Designing a minibinder for a maize ubiquitin-like protease domain

A protein surface that mixes positive charges with exposed hydrophobic groups poses an awkward chemical problem. A binder has to cover the oily patches without stranding the neighboring lysines, arginines and backbone amides away from water. The site considered here, on a ubiquitin-like protease family domain-containing protein from Zea mays, is such a surface, and much of it is built from loops.

The target sequence: MVGLSTKDMPVTKSDSIDVLCDYIMSIEDDTTLEMTWVRSFNPFKIEISIKDLQNILTIHQDMTLRCFDMAVRLLANKESRRPKGEIINNRKHYMDMCFWRMIGFGKLPKYHQDPTTEELAKTLDCWPSMNYYITGCRYVLMPWKFNGCHALFVIDHVKKHVTFIDFTPTQDLCKHMPYKRFEEAIIMASKKYKIAYNKKCSGWAEDIFKWEHTIQTGVPIYSRGFNTSYLVLQAMTMWGNDRRMEFVGDAKIVRRNFVIDLLSYEDNSCRYAIPANIQRRLIDIAKKD

The starting design, a 63-residue minibinder: KKPYDKKEWMKENKKFMDSPDVTKDDLEDLLDKLLDKYDPDEEQEYDLEQNVFFAFKDARKRQ

Modelled complex:
Amino acid sequence: MVGLSTKDMPVTKSDSIDVLCDYIMSIEDDTTLEMTWVRSFNPFKIEISIKDLQNILTIHQDMTLRCFDMAVRLLANKESRRPKGEIINNRKHYMDMCFWRMIGFGKLPKYHQDPTTEELAKTLDCWPSMNYYITGCRYVLMPWKFNGCHALFVIDHVKKHVTFIDFTPTQDLCKHMPYKRFEEAIIMASKKYKIAYNKKCSGWAEDIFKWEHTIQTGVPIYSRGFNTSYLVLQAMTMWGNDRRMEFVGDAKIVRRNFVIDLLSYEDNSCRYAIPANIQRRLIDIAKKD
Amino acid sequence: KKPYDKKEWMKENKKFMDSPDVTKDDLEDLLDKLLDKYDPDEEQEYDLEQNVFFAFKDARKRQ
């Protein structure tokens, strides 16, 4: 009889992810569920509890705005760590959902107070450690949520073009409204950005009303918005990589992969709150193809 | 206050919000009324606000 290590057993990456996510879903103790496993401070503090992870894994719920903003930080972190030899004109700037509320888009004037110059600058330049301004990025990726559905506006500064990606395109309101509302929001943000940086750089997309606009074709179409946040995040990740976008539409797969990405976040300020055996499992998952 | 019910308030107010005569003040009054009637969480409240906001823009377009 030999005491063989279980690490030599063939386990697919998918099986390993499922075991970890099933464990998270099995946690029932309320005190444990309130524990924070992921924390990110910049530009604003976001904490993700074990309960938040369970909510992400629940298929008939879409992301909260807070969890979506955290997903954007994961993308921005990856962008900031790109090798310096890459073509800089392919840089992407990722906007989050806090931006829309901050500039008052979608609010009647009675219900909105403009941000301070400092607040706006912090939001528009979420990663001040980057060596470029938003106007130095080719792509600005702007997610939008309306009626429980997420869509994406892609600004291409090189082509002077806006692409709209909508995974539920049968909604007439979204079809006709987003372009004009989006142009208004971009013009507003550009003016406030210029003010925030004391005219040290050009506003971005100030002339967007002159730009060509298209609706992206060849994307998955859904009648319900349960997964549109995850599709928007995939589009944000894939945009500009010189390949046709291929989406993962399986609700279980996308949510479980997102939990792994959250737990593996390199700038997680409380990564040691995650039990060591789970951290080892995350490392093993990252090694599998 | 009663639990937030989007289907209910949209059904009750769709005719009003689609009216070509609706003004900005009418829609602000509607939003105040809905926020008094229901108990939306932060995300539900923003979704509610967006729906009222876009109704105003559409009414202006038809006038």

Every structure and binding outcome described here came from computational prediction, and none was measured.

In the starting model, the binder's third helix ran from target Leu65, past a loop containing Lys107, to a patch formed by Phe105, Trp144, Phe146 and Arg181. Its second helix met target Leu108, Lys110 and Tyr111. Each round made one change to the template, meaning the best design so far, and was judged against it.

Round 1. D47E, in the binder's third helix, was predicted to be neutral. Asp47 had hydrogen bonded to the backbone of target Asn147, whereas the longer glutamate only grazed Asn147 and Gly148. Binder Gln50 also lost its hydrogen bond to target Trp144. Neither bond appeared essential, and the starting design remained the template.

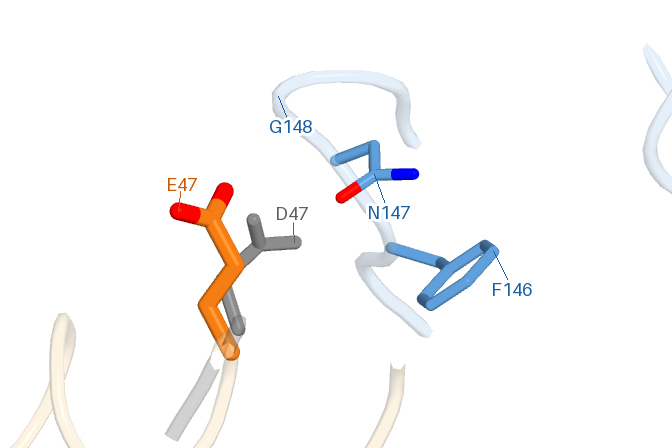
D47E near target Phe146, Asn147 and Gly148, with the old side chain in gray, the new one in orange and target residues in blue. These views use one predicted model apiece and draw its polar contacts as dashes; the text goes by what most predictions agree on, which may be fewer bonds.

Round 2. L35K, in the second helix, ranked about level with the template and was not kept. Leucine and lysine alike made only glancing contact with target Tyr111. Hydrogen bonds were gained along the binder's second helix and lost along its third, possibly offsetting one another.

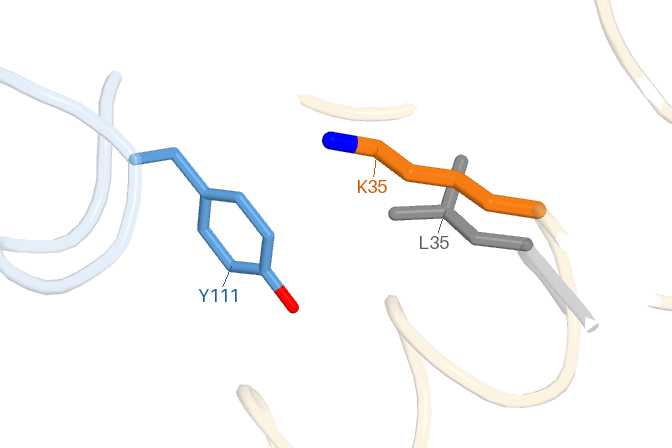
L35K beside target Tyr111.

Round 3. D58G, late in the third helix, left predicted binding essentially unchanged, so the template stayed. Asp58 had formed a salt bridge with target Arg181, and glycine made no lasting contact in its place. A charge pair at the rim of an interface competes with water, which may be why this one counted for little.

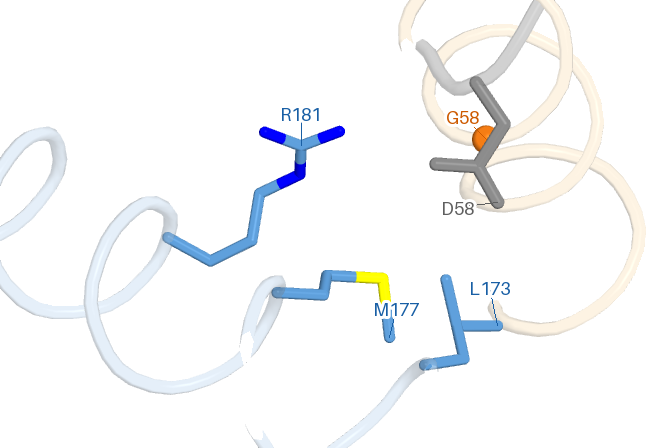
D58G with target Leu173, Met177 and Arg181.

Round 4. F54M, in the third helix, scored far below the template. Phe54 had nestled among target Phe105, Trp144, Phe146, Met177 and Arg181, but the methionine variant could not be placed reliably on the target. Methionine is hydrophobic too, so the result suggested that this patch favored the flat, rigid shape of a phenyl ring.

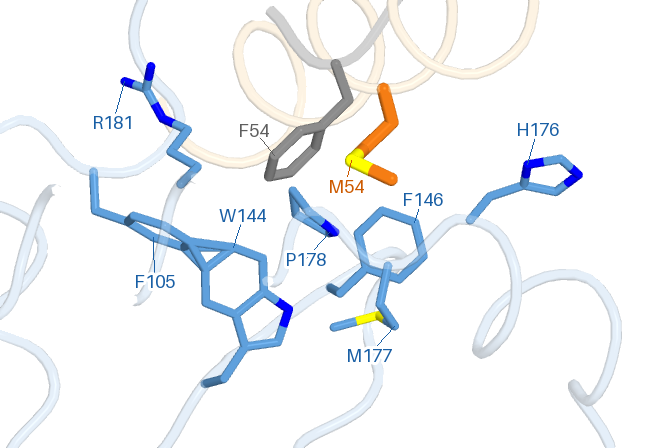
F54M among target Phe105, Trp144, Phe146, Met177 and Arg181.

Round 5. F54Y was a poorer predicted binder, and Phe54 stayed. Tyrosine preserved the ring that had met the target's aromatic patch and added only a hydroxyl, yet the model gave no trustworthy arrangement of the complex. The hydroxyl may have lacked room or a hydrogen bonding partner.

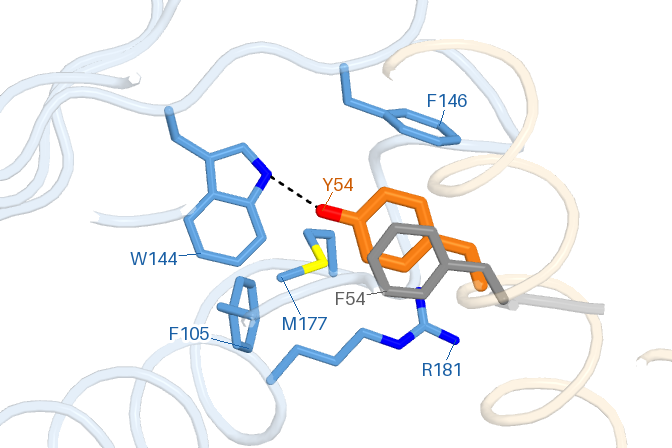
F54Y with target Phe105, Trp144, Phe146, Met177 and Arg181.

Round 6. F53Y, one position earlier, was predicted to bind more tightly and became the template. Both rings lay against target Gly106, Lys107 and Leu108, and the only new contact was between binder Asp32 and target Tyr111. A hydroxyl may be more comfortable along this loop, with its polar backbone, than in the aromatic patch, although the contacts did not clearly explain the gain.

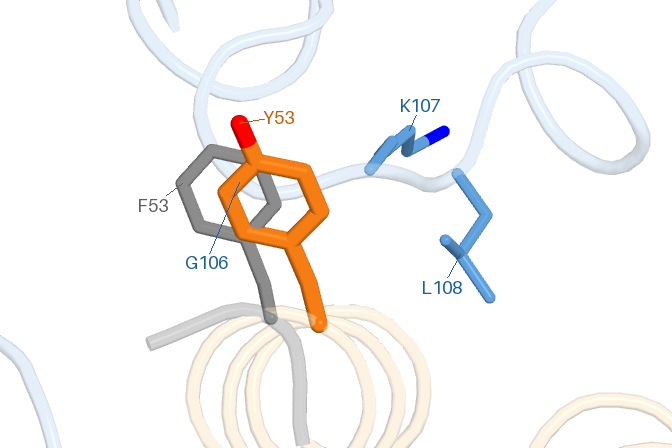
F53Y against target Gly106, Lys107 and Leu108.

Round 7. E49K, in the third helix, was predicted to be strongly deleterious. Glu49 had rested against target Lys107 and formed a salt bridge with it, while the lysine merely brushed Gly106. Binder Tyr46 also shifted from that loop toward target Leu65 and Lys145. Reversing the charge probably turned an attraction into a repulsion, and the change was dropped.

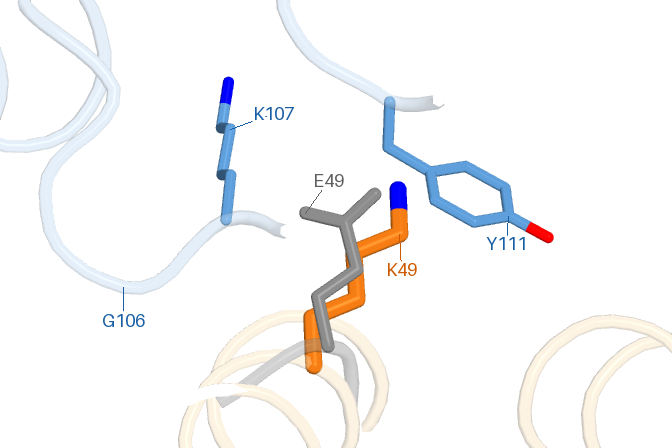
E49K near target Gly106, Lys107 and Tyr111.

Round 8. With E43V, near the start of the third helix, the design ranked much lower and was set aside. Glu43 had touched target Thr64 and Leu65, hydrogen bonded to the Leu65 backbone and paired with Lys145. The variant had no dependable modelled position. A valine side chain can make neither polar interaction and is a poor helix former, and either drawback could have contributed.

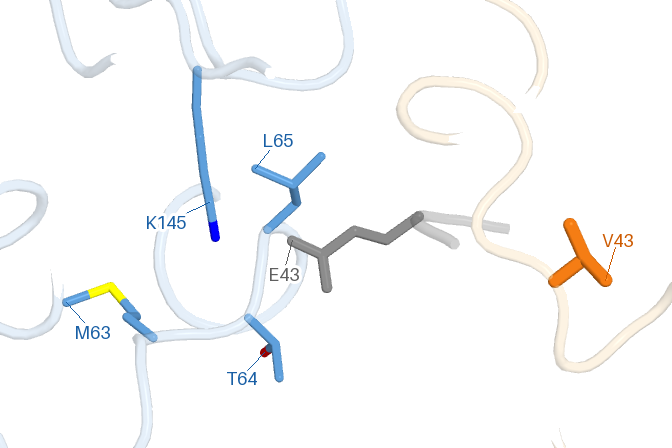
E43V, with the variant laid onto the earlier design's pose, beside target Met63, Thr64, Leu65 and Lys145.

Round 9. D47G was predicted to bind far more weakly and was discarded. Asp47 had reached the backbone of target Asn147, and with glycine no convincing complex emerged. Losing that hydrogen bond seemed an insufficient explanation, since glutamate had given it up without penalty in round 1. More plausibly, glycine loosened the helix or removed a useful negative charge from the middle of the interface.

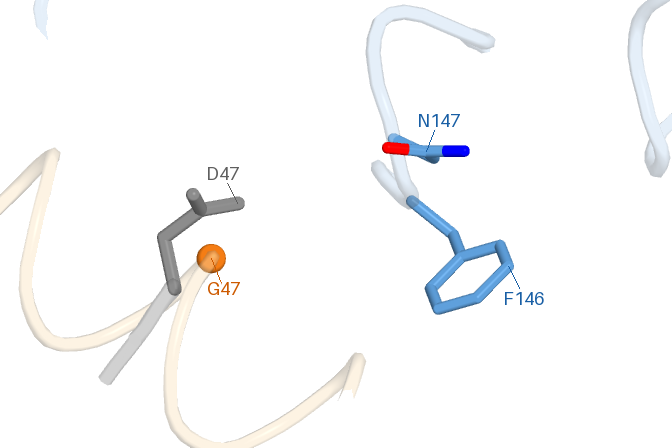
D47G next to target Phe146 and Asn147.

Round 10. E28L, in the second helix, produced a much poorer predicted binder, so Glu28 was retained. The glutamate had lain against target Lys110 and Tyr111, with its backbone hydrogen bonded to Tyr111. The leucine variant's placement was too uncertain to interpret, but an acid presumably suited the nearby target lysine better than a hydrocarbon did.

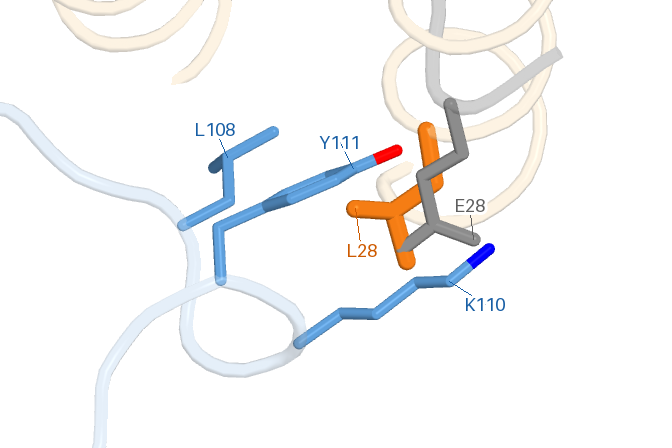
E28L with target Leu108, Lys110 and Tyr111.

Round 11. R60E, near the end of the third helix, scored above the template and was carried forward alongside F53Y. Neither arginine nor glutamate held a steady contact with the target. Elsewhere, binder Leu31 and Val52 settled against target Leu108 and binder Tyr46 against target Gly106, while binder Glu28 and Asp32 lost contacts with target Tyr111. The benefit may have come from this resettling, or from longer-range attraction between a more negative binder and a basic site.

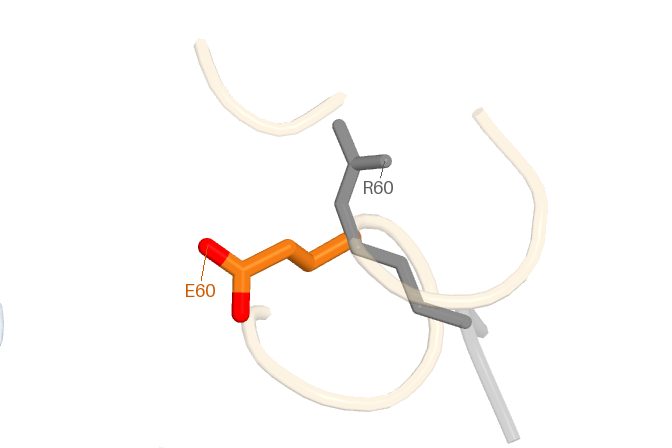
R60E, with the old binder laid onto the new pose and no target residue near enough to be drawn.

Round 12. E49P ranked far lower than the new template and went no further. It removed the acid that had paired with target Lys107, and the prediction could not settle on a binding mode. Proline also lacks the backbone amide hydrogen that a helix relies on, so it probably distorted the main binding helix as well.

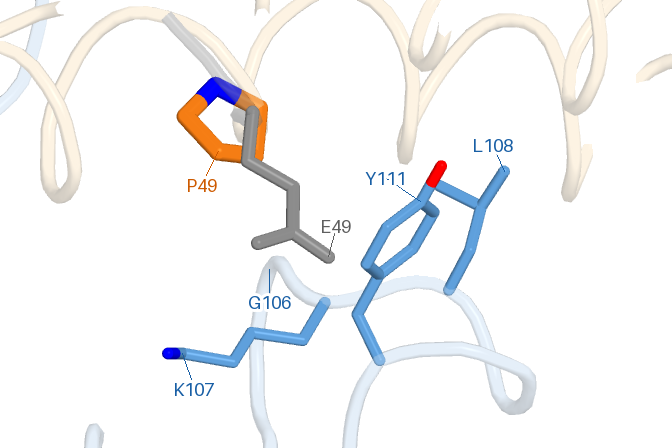
E49P near target Gly106, Lys107, Leu108 and Tyr111.

Round 13. For Y53N, predicted binding was much weaker, and Tyr53 was kept. Asparagine still touched target Gly106, Lys107 and Leu108, but binder Glu28 and Val52 lost their hold on Leu108, as binder Tyr46 did on Gly106. A small amide can reach the same residues as a ring while covering less of them, and the ring seemed also to support the packing around it.

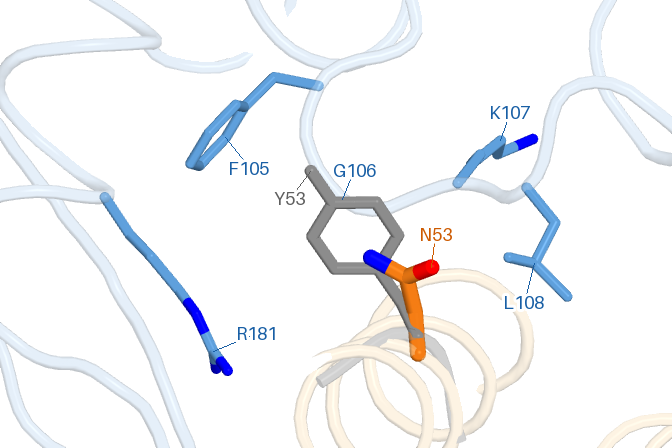
Y53N with target Phe105, Gly106, Lys107, Leu108 and Arg181.

Round 14. Y46E, in the third helix, scored below the template and was not adopted. Tyr46 had packed against target Arg101, Gly106 and Lys107 and hydrogen bonded to the Phe105 backbone. Glutamate only skimmed target Leu65, Arg101 and Lys107, and binder Glu42 lost a salt bridge to Arg101. Even between basic residues, a negative charge apparently could not replace the tyrosine's broad contact.

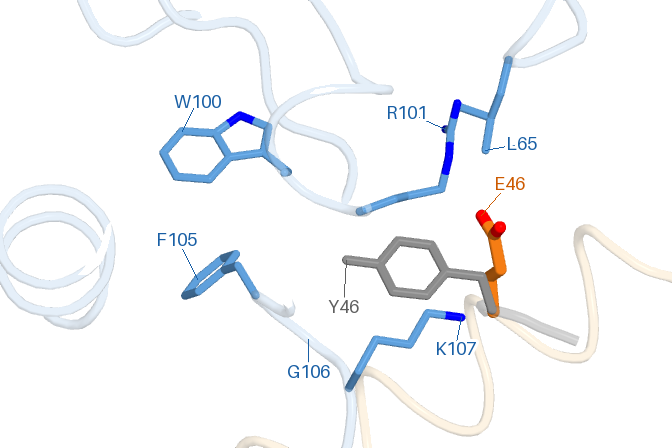
Y46E among target Leu65, Arg101, Phe105, Gly106 and Lys107.

Round 15. E43D was predicted to be beneficial and joined the template. The shorter acid kept the packing and backbone hydrogen bond with target Leu65 and added contact with Thr64, while giving up the salt bridge to Lys145. Binder Tyr46 moved from the loop around target Gly106 to Leu65 and the Lys145 backbone, and binder Glu28 gained contact with target Lys110. Together with the valine result, this suggested that a well-placed hydrogen bond acceptor mattered more here than the salt bridge.

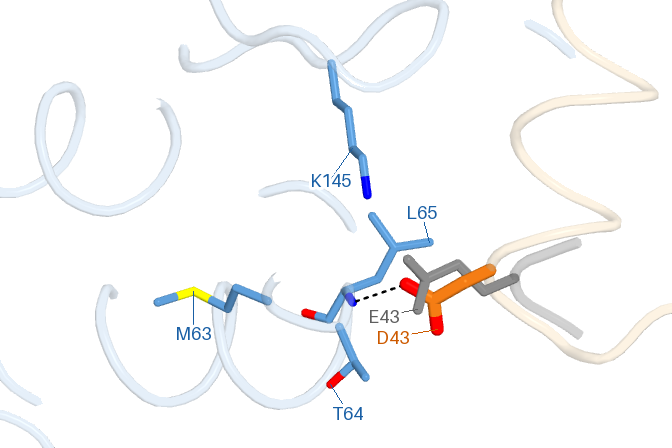
E43D beside target Met63, Thr64, Leu65 and Lys145.

Round 16. F54D ranked lower, leaving the template as it was. Aspartate formed salt bridges with target Lys180 and Arg181 and touched Met177, but abandoned the packing against Phe105, Trp144 and Phe146. Binder Tyr46 and Glu49 also lost hydrogen bonds to the target backbone. The new charge pairs seemed not to repay the loss of the phenyl ring.

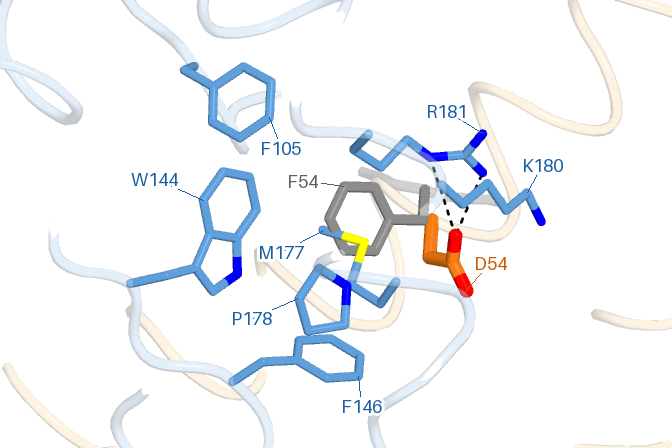
F54D with target Phe105, Trp144, Phe146, Met177, Lys180 and Arg181.

The best design overall was the template from round 15, E43D/F53Y/R60E. It ranked far higher than the starting design, and its interface was predicted with confidence.

Its sequence: KKPYDKKEWMKENKKFMDSPDVTKDDLEDLLDKLLDKYDPDEDQEYDLEQNVYFAFKDAEKRQ

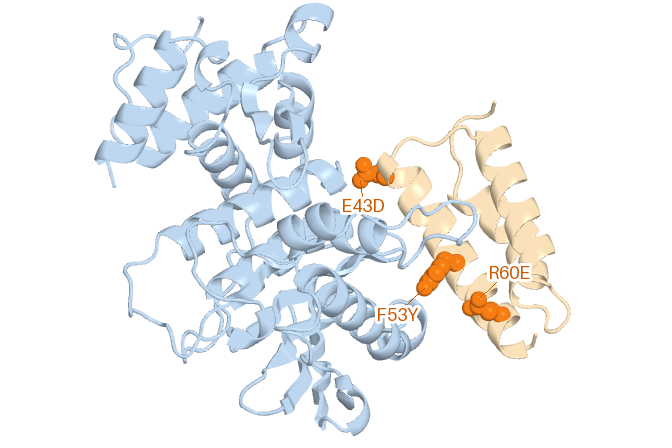
The whole final complex, with the target in pale blue, the binder in pale orange and the side chains that differ from the start as orange spheres.

For this target, the predictions favored a helix that presents aromatic rings with acids around them. Binder position 54 did best as phenylalanine, set against target Phe105, Trp144 and Phe146, where methionine, tyrosine and aspartate all fell short. Position 53 called for a ring, preferably tyrosine, along target Gly106 and Lys107, and position 46 preferred tyrosine to glutamate beside target Arg101.

Among the binder's acids, the models favored aspartate at 43 facing the target's Leu65 backbone, glutamate at 49 beside target Lys107 and glutamate at 28 near target Lys110. Either acid served at 47, and glutamate outranked arginine at 60 without direct contact, while positions 35 and 58 each tolerated the one change tried. The things to avoid, by these predictions, were a positive charge facing target Lys107, aliphatic side chains in place of the acids at 28 and 43, small polar residues in place of the rings, and glycine or proline in the middle of the binding helix.